Mutating an antibody Fv against the flavoprotein NrdI

The starting design is an antibody Fv that sits on a mostly helical, largely acidic face of NrdI, the class Ib ribonucleoside-diphosphate reductase assembly flavoprotein from Enterococcaceae. All structures and binding outcomes here are computed, not measured.

Target sequence: MLIVYLTLTGNTRRFVKKLEMDSLEIDSMNPFVQVDQPFVLVAPTYDIEATECINDFIEHENNLEHLKGVIGGGNLNFGDLFVFTAKDLSKEYDSDLLYSFEYSGTDVDVQNIKDIIEKLD

Starting design: VH: QVQLQQSGAEVKKPGESLKISCEASGYDSTNYRIGWVRQMPGKGLEWMGIIRIPSGFTRYSPPFQGQVTITADRSITTAYLEWSSLKASDTAMYYCARSLTYYSFGPFDPWGQGTLVTVSS VL: DIQMTQSPDSLAVSLGERATINCESSQTLFYDPRNKNYLAWYQQKPGQPPKLLISWGSTRASGVPDRFSGSGSGTSFTLTISSLQAEDVAVYYCQQGESRPFTFGQGTRLEIK

Folding the sequences together gives this model.
Amino acid sequence: MLIVYLTLTGNTRRFVKKLEMDSLEIDSMNPFVQVDQPFVLVAPTYDIEATECINDFIEHENNLEHLKGVIGGGNLNFGDLFVFTAKDLSKEYDSDLLYSFEYSGTDVDVQNIKDIIEKLD
Amino acid sequence: QVQLQQSGAEVKKPGESLKISCEASGYDSTNYRIGWVRQMPGKGLEWMGIIRIPSGFTRYSPPFQGQVTITADRSITTAYLEWSSLKASDTAMYYCARSLTYYSFGPFDPWGQGTLVTVSS
Amino acid sequence: DIQMTQSPDSLAVSLGERATINCESSQTLFYDPRNKNYLAWYQQKPGQPPKLLISWGSTRASGVPDRFSGSGSGTSFTLTISSLQAEDVAVYYCQQGESRPFTFGQGTRLEIK
């Protein structure tokens, strides 16, 4: 399973590194990369102006056909708005929201995500 | 201000093809999500589907899936609605409308002026 | 599919009086992650496209007169015209934008009494 992610502050990259899985960081200036394998998307929580490149990646070529779920990183201080970017992506592309974590995640978050991804394979 | 300009009225026969257009102009975004809405004579409004013009990504309402094709030309910020073989029951007013949000969900504003399609033998 | 039911189907109101149109959805239109009701109201005059009046259940669109207001949440919403003007004669539609396929109410015809 490939981990595709966007990071703006480095939190998402730090989390993804802990997973010790093959990964692809979305280049916000050139998101048009085709992946011909199953992937999970990890999104930080920001407004569309900062995260639109995620939409461009998912909609590029046949990438959507390989999307297996969405994971959100955020900050619980947002209350009901927690991980709204990942939730919006889940809604737009009819893809399950698999997990949510704060900042760069805990060791428990990492283990939970590994378990979830193993069941998707 | 964003404006939507639709192509002119069409009079067609059953079995003919047709492609009508919706050109977006204005000054606040290049990422348009344009929906198509049908209004049969004397009837209410029906959402047909939506396209994100930059990517060509589409979603259809189930009754219209496979019955019409929604496409886009990014270079002129134009969405299209196309029939490969018109039926008399396709006689209706067709509106395009821009999603007010950056996603396909939510309200539509503005609306095009409409394109009347008449299909008769 | 979310069904949208308007009441009444038609309404006659005297100039300067209050007009009230109701809209009910078969499922909640509240989207927790954005804390918004995905319900819109449109006005359609003969020979014209629909015009957005109210977004998010209660937010008046730019250029819409103050006499138009929206209220409600979840599954029950109301459009109110506080003092009917002659130019308000139209068909009014509610629309949910929460779940594909997006659906409209059947419309309410508003006339001067």

Numbering runs sequentially along each chain rather than following an antibody scheme. Binder residues are marked heavy or light, and unmarked residues are the target's.

On one side, heavy R33, R52 and S55 gather around the target's E59, with heavy R52 also reaching E52 and D56, and heavy F57 lying against L64 and Y93. In the middle, CDR-H3 stretches from I48 to K91 and E92. Heavy R59 and light R100 pair with D94, while CDR-L1 covers F84, K87 and D88. Each round is compared with the baseline, the best design up to that point.

Round 1 makes heavy Y103M, and computed binding stays about level. The tyrosine in CDR-H3 rests against I48, D88 and E92. Methionine keeps D88 and trades the others for K91, and light R100 loses its salt bridge to E92. The aromatic ring seems dispensable here.

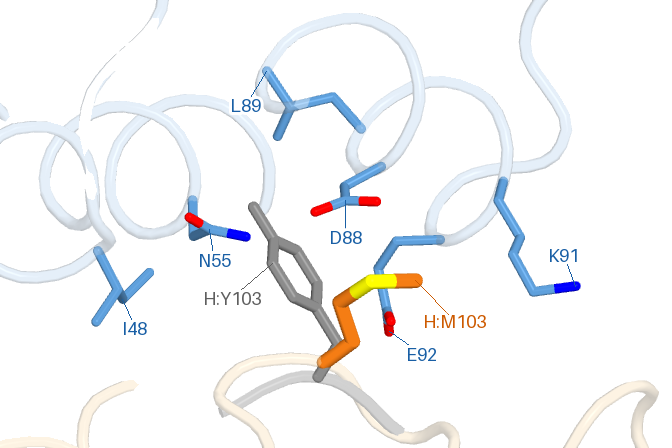
Heavy Y103M near I48, D88, K91 and E92, with the old side chain gray, the new one orange and target residues blue. Each close-up shows one of several predicted models, with close polar atoms joined by dashes; the text counts only contacts that most of the models share.

Round 2 tries heavy F105L, with essentially no change in predicted affinity. This CDR-H3 phenylalanine lies against K91 and E92, whereas leucine makes no lasting contact. The salt bridge from heavy R59 to D94 also goes, as does the hydrogen bond from light Y31 to the K87 backbone. The contacts do not explain why these losses cost so little.

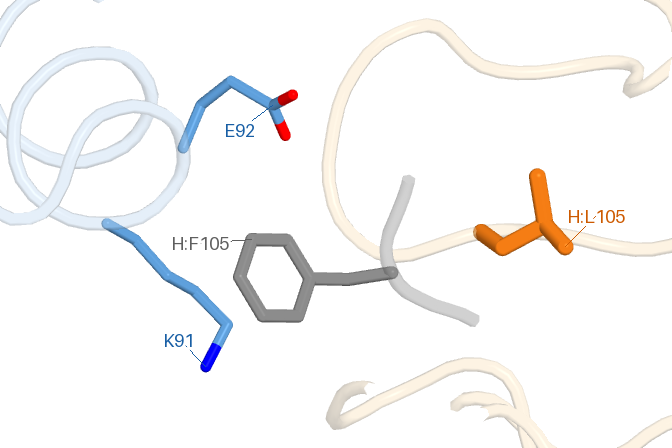
Heavy F105L beside the target's K91 and E92.

Round 3 combines heavy R52V with heavy Y103M, and the design is far less likely to bind, by the model. The CDR-H2 arginine forms salt bridges with E52, D56 and E59, while the short, uncharged valine only grazes E59. Heavy S55 loses its hold on E59 too. The methionine lies against D88 and E92, and since it was neutral alone, the likely cause is taking the positive charge out of that acidic cluster.

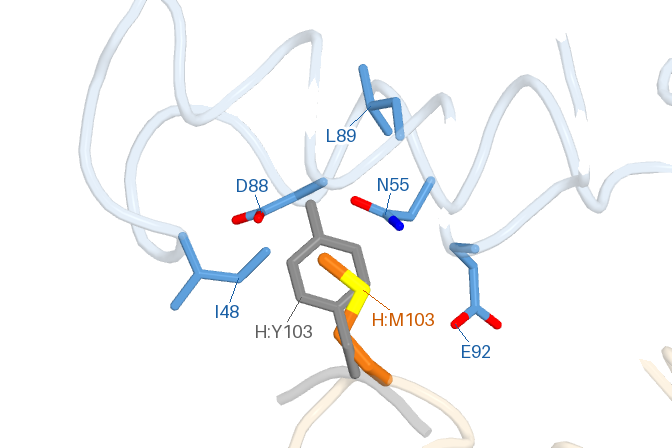
Heavy Y103M in round 3, with I48, N55, D88 and E92.

In round 4, heavy R59N leaves predicted binding much as it was. The CDR-H2 arginine hydrogen-bonds to the E92 backbone and pairs with D94, but asparagine just brushes E92. Light R100 engages the same residues, which may make this arginine partly redundant.

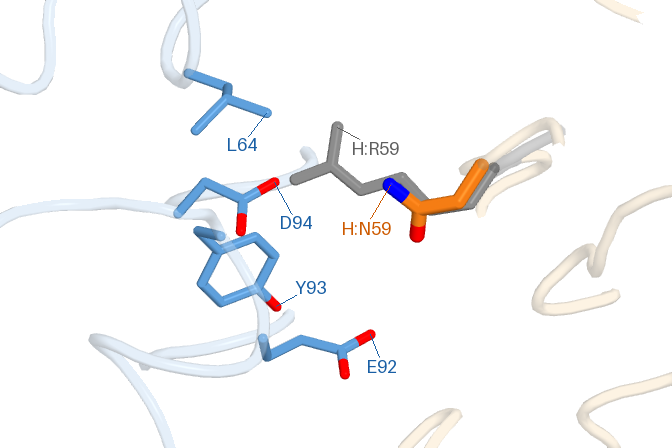
Heavy R59N with E92, Y93 and D94.

Round 5 reverses a charge in CDR-L3 with light E98K, and computed binding hardly moves. The salt bridge to K91 disappears, while the main-chain hydrogen bond to K91 survives, as it needs no particular side chain. The ion pair apparently adds little.

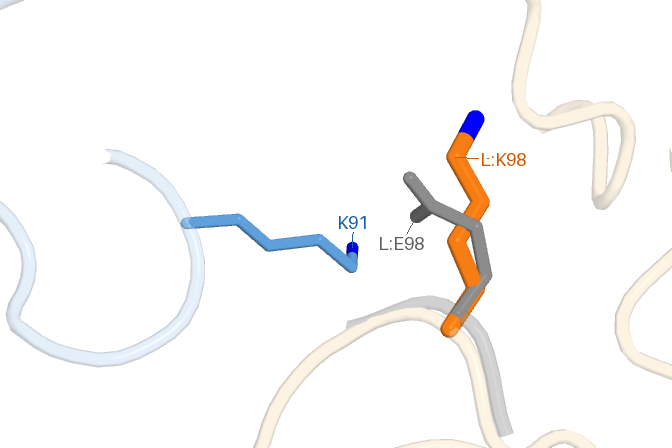
Light E98K next to the target's K91.

Round 6 pairs light P33L with light R34I, which is expected to hurt binding. In CDR-L1, leucine keeps proline's contact with K87 and adds a main-chain hydrogen bond to it. Isoleucine also settles on K87, giving up arginine's salt bridges to D47 and D88 and its contact with F84. Light Y38 and G97 pick up K91, but heavy R59 and F105 let go of E92, and light Y31 loses the K87 backbone. The missing charge is a plausible cause, though the two mutations cannot be separated.

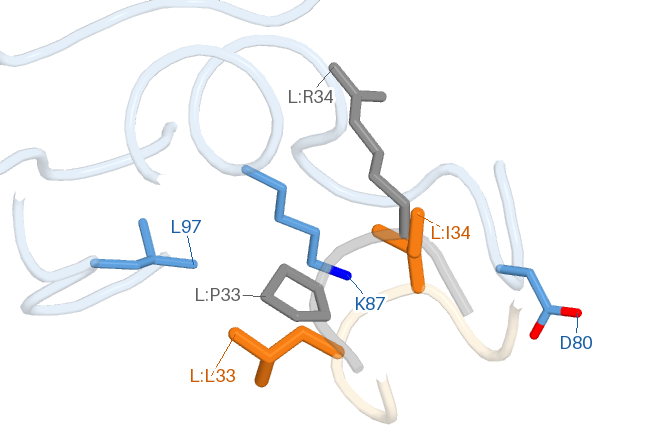
Light P33L and R34I near D80 and K87, with the old binder laid onto the new pose.

With heavy F105Y in round 7, predicted affinity is about the same. Tyrosine stays against K91 but no longer touches E92, and its hydroxyl finds no partner on the target. Like leucine, it is tolerated without adding anything.

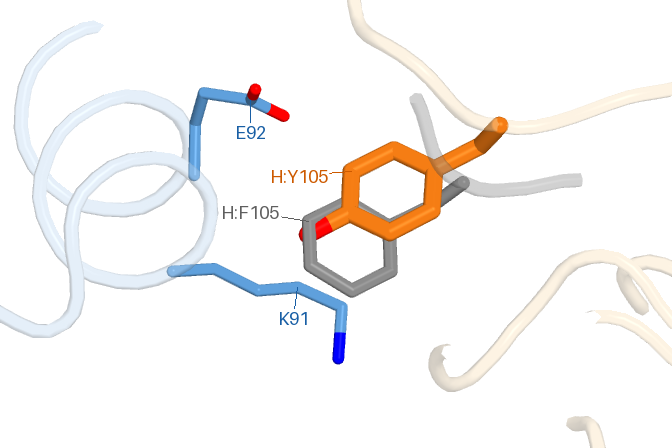
Heavy F105Y beside K91 and E92.

Round 8 introduces heavy S55D, and computed binding goes down. The CDR-H2 serine sits against E59 and hydrogen-bonds to it. Aspartate puts a negative charge beside that glutamate, so repulsion probably replaces a favorable contact. Farther away, light R34 loses its salt bridge to D47.

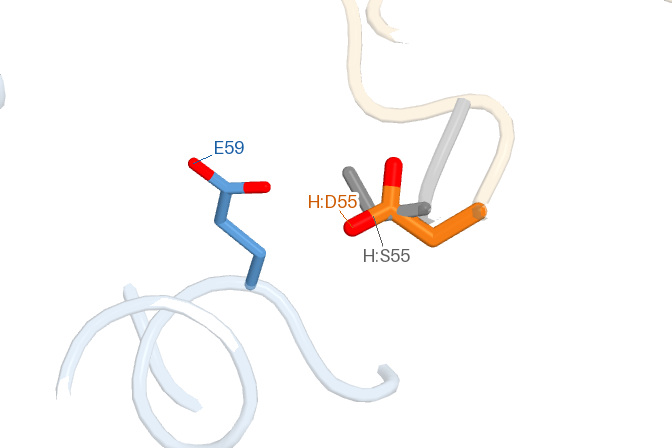
Heavy S55D next to the target's E59.

Round 9 brings heavy Y102D and heavy S104G, which together have no clear effect on predicted binding. Aspartate keeps tyrosine's contact with I48 but not its hydrogen bond to E49. Glycine loses serine's main-chain and side-chain hydrogen bonds to E92, and light R34 again parts from D47. The contacts offer no reason for this tolerance, but it suggests that none of those bonds is essential.

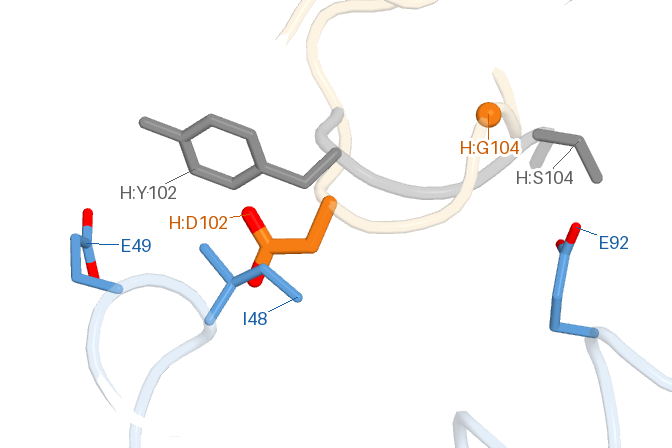
Heavy Y102D and S104G with I48, E49 and E92.

Round 10 makes heavy F57Y, which is predicted to improve binding. The CDR-H2 ring keeps its place against E59, L64 and Y93, and now also touches E92 and hydrogen-bonds to its backbone and side chain. The added hydroxyl seems to supply a polar anchor at no cost in packing. Heavy F57Y is carried forward in the new baseline, where some neighboring contacts also shift.

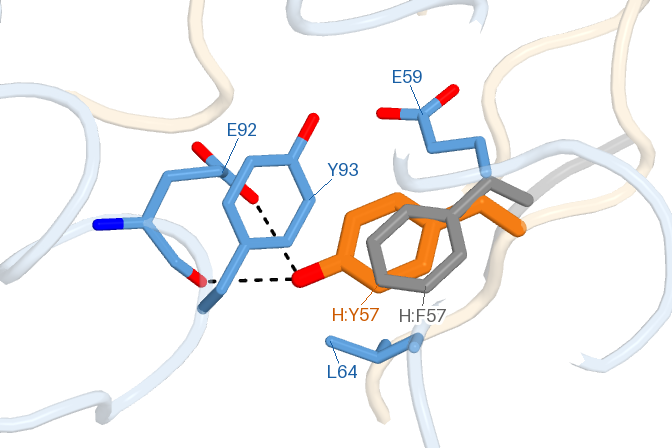
Heavy F57Y among E59, L64, E92 and Y93.

Round 11 combines the reversion heavy Y57F with heavy L100I, and predicted affinity is lower. Phenylalanine retains E59, L64 and Y93 but loses all contact with E92. Neither leucine nor isoleucine at heavy 100 in CDR-H3 touches the target consistently. Heavy R52 regains E52, heavy Y102 moves from E52 and N55 back to E49, and light R100 releases the K91 backbone. Given round 10, the missing hydroxyl is the likeliest cause, although an indirect effect of the isoleucine is possible.

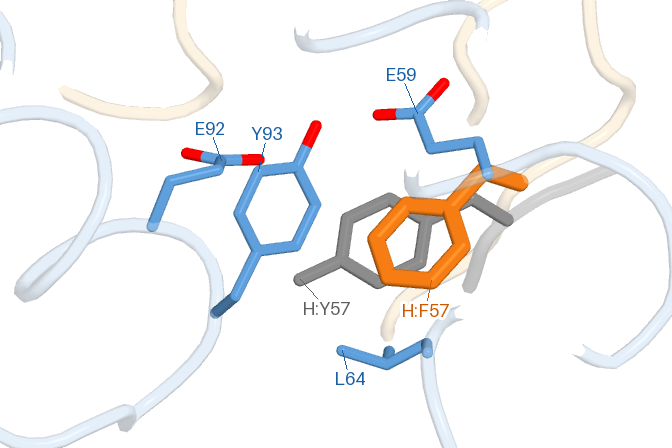
Heavy Y57F among E59, L64, E92 and Y93.

In round 12, heavy F105W sends computed binding sharply down. Tryptophan holds neither of phenylalanine's contacts with K91 and E92, and heavy Y103 comes off I48. Leucine lost the same direct contacts harmlessly on the earlier baseline, so their absence is not a sufficient explanation. The bulkier indole may instead disturb how CDR-H3 sits.

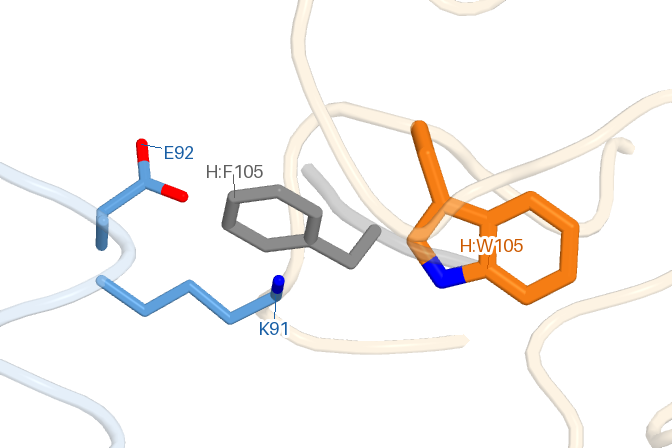
Heavy F105W with the target's K91 and E92.

Round 13 tries heavy F105T with light R34F, and the pair is predicted to impair binding severely. Threonine keeps K91 but drops E92. The new phenylalanine lies against F84, K87 and D88 but cannot replace the salt bridges to D47 and D88. Heavy R33 picks up E92, light P33 bonds to K87 and light Y38 reaches K91, yet heavy Y57 loses E92 entirely. Either mutation could be responsible, though as in round 6, a hydrophobic residue at light 34 accompanies a predicted loss.

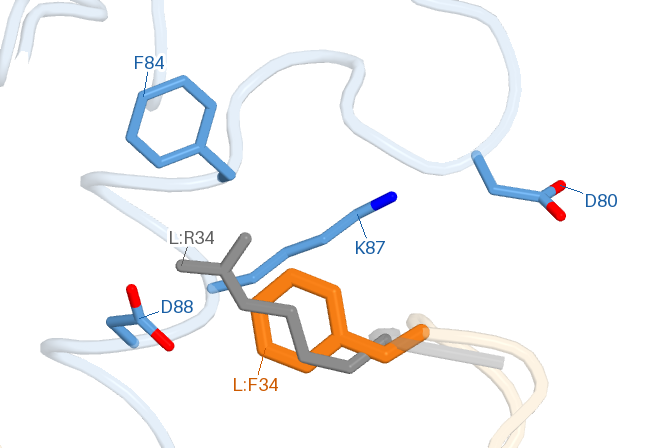
Light R34F near F84, K87 and D88, with the old binder laid onto the new pose.

Round 14 makes heavy R59Y and light R100Y, leaving the design much less likely to bind, by the model. Both arginines pair with D94 and bond to the E92 backbone, and light R100, in CDR-L3, also holds the E92 side chain and K91 backbone. The heavy tyrosine makes no persistent contact, and the light one only skims E92. Heavy R33 swings from E59 to E92, heavy R52 leans on E59, and heavy Y57 loses its hydrogen bonds to E92. Since heavy R59N was tolerated, the cause may be losing light R100, losing both charges at once, or accommodating the rings.

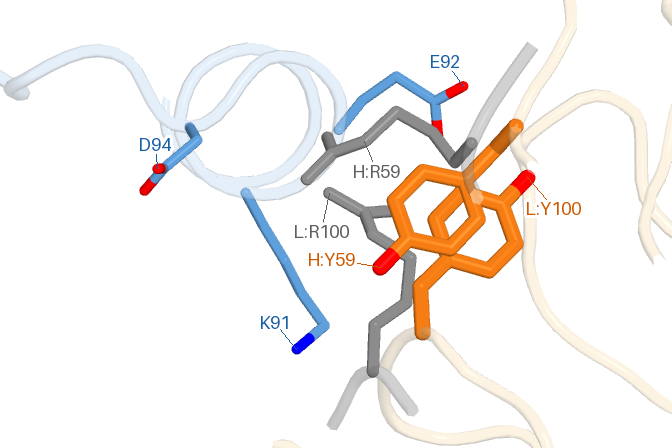
Heavy R59Y and light R100Y with K91, E92 and D94.

Heavy S104D, in round 15, is expected to hurt binding badly. Serine's hydrogen bonds to E92 give way to a carboxylate close to that glutamate, and heavy Y57 is separated from E92 as well. Glycine was tolerated here in round 9, alongside another mutation, so charge repulsion is a better explanation than the loss of serine itself.

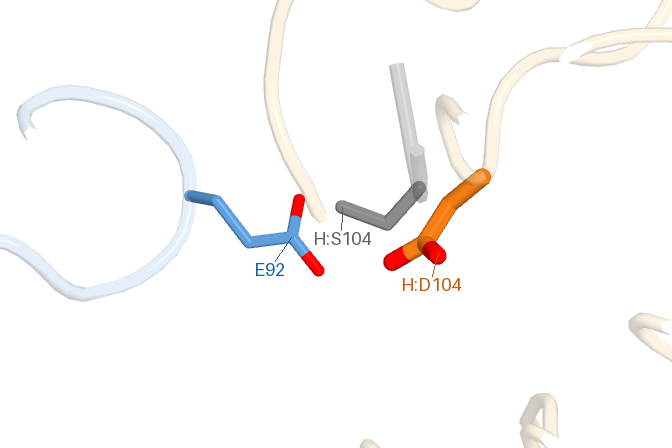
Heavy S104D next to the target's E92.

Round 16 pairs heavy Y102R with heavy Y103T, and computed binding goes up. In the baseline, heavy Y102 lies against I48, E52 and N55. Arginine keeps I48 and forms a salt bridge with E52. Heavy Y103 touches I48, D88 and E92 and hydrogen-bonds to N55, whereas threonine has only glancing contact with I48 and E92. Heavy R52 regains E52, and heavy R33 loses E59. Another positive charge plausibly suits this acidic helix, but the neutral result with aspartate in round 9 argues against charge alone, and neither mutation is tested singly. Both are carried forward.

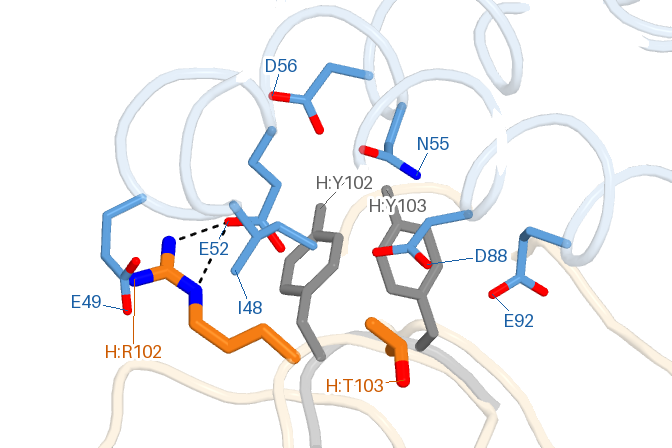
Heavy Y102R and Y103T with I48, E52, N55, D88 and E92.

The best design overall carries heavy F57Y, Y102R and Y103T. Its predicted binding is far better than the starting design's, and its interface is modelled with confidence.

Final design: VH: QVQLQQSGAEVKKPGESLKISCEASGYDSTNYRIGWVRQMPGKGLEWMGIIRIPSGYTRYSPPFQGQVTITADRSITTAYLEWSSLKASDTAMYYCARSLTRTSFGPFDPWGQGTLVTVSS VL: DIQMTQSPDSLAVSLGERATINCESSQTLFYDPRNKNYLAWYQQKPGQPPKLLISWGSTRASGVPDRFSGSGSGTSFTLTISSLQAEDVAVYYCQQGESRPFTFGQGTRLEIK

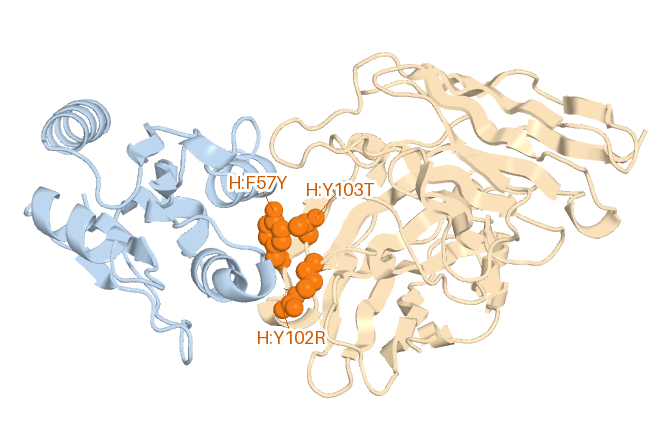
The whole final complex, with the target pale blue, the binder pale orange and side chains that differ from the start as orange spheres.

For this target, the predictions favor positive charges and hydrogen-bond donors facing the acidic residues. Heavy 52 wants arginine for the E52, D56 and E59 cluster, and heavy 57 wants tyrosine, which packs against L64 and Y93 while bonding to E92. Serines suit heavy 55 and 104, and arginine at heavy 102 is favored together with threonine at heavy 103. The arginines at light 34, facing D47 and D88, and light 100, facing E92 and D94, look worth keeping, though that evidence comes from paired mutations. Heavy 59, heavy 103 and light 98 show some latitude, and heavy 105 accepts phenylalanine, leucine or tyrosine. The predictions argue against aspartate beside E59 or E92, tryptophan at heavy 105, and trading the key arginines for hydrophobic or aromatic side chains.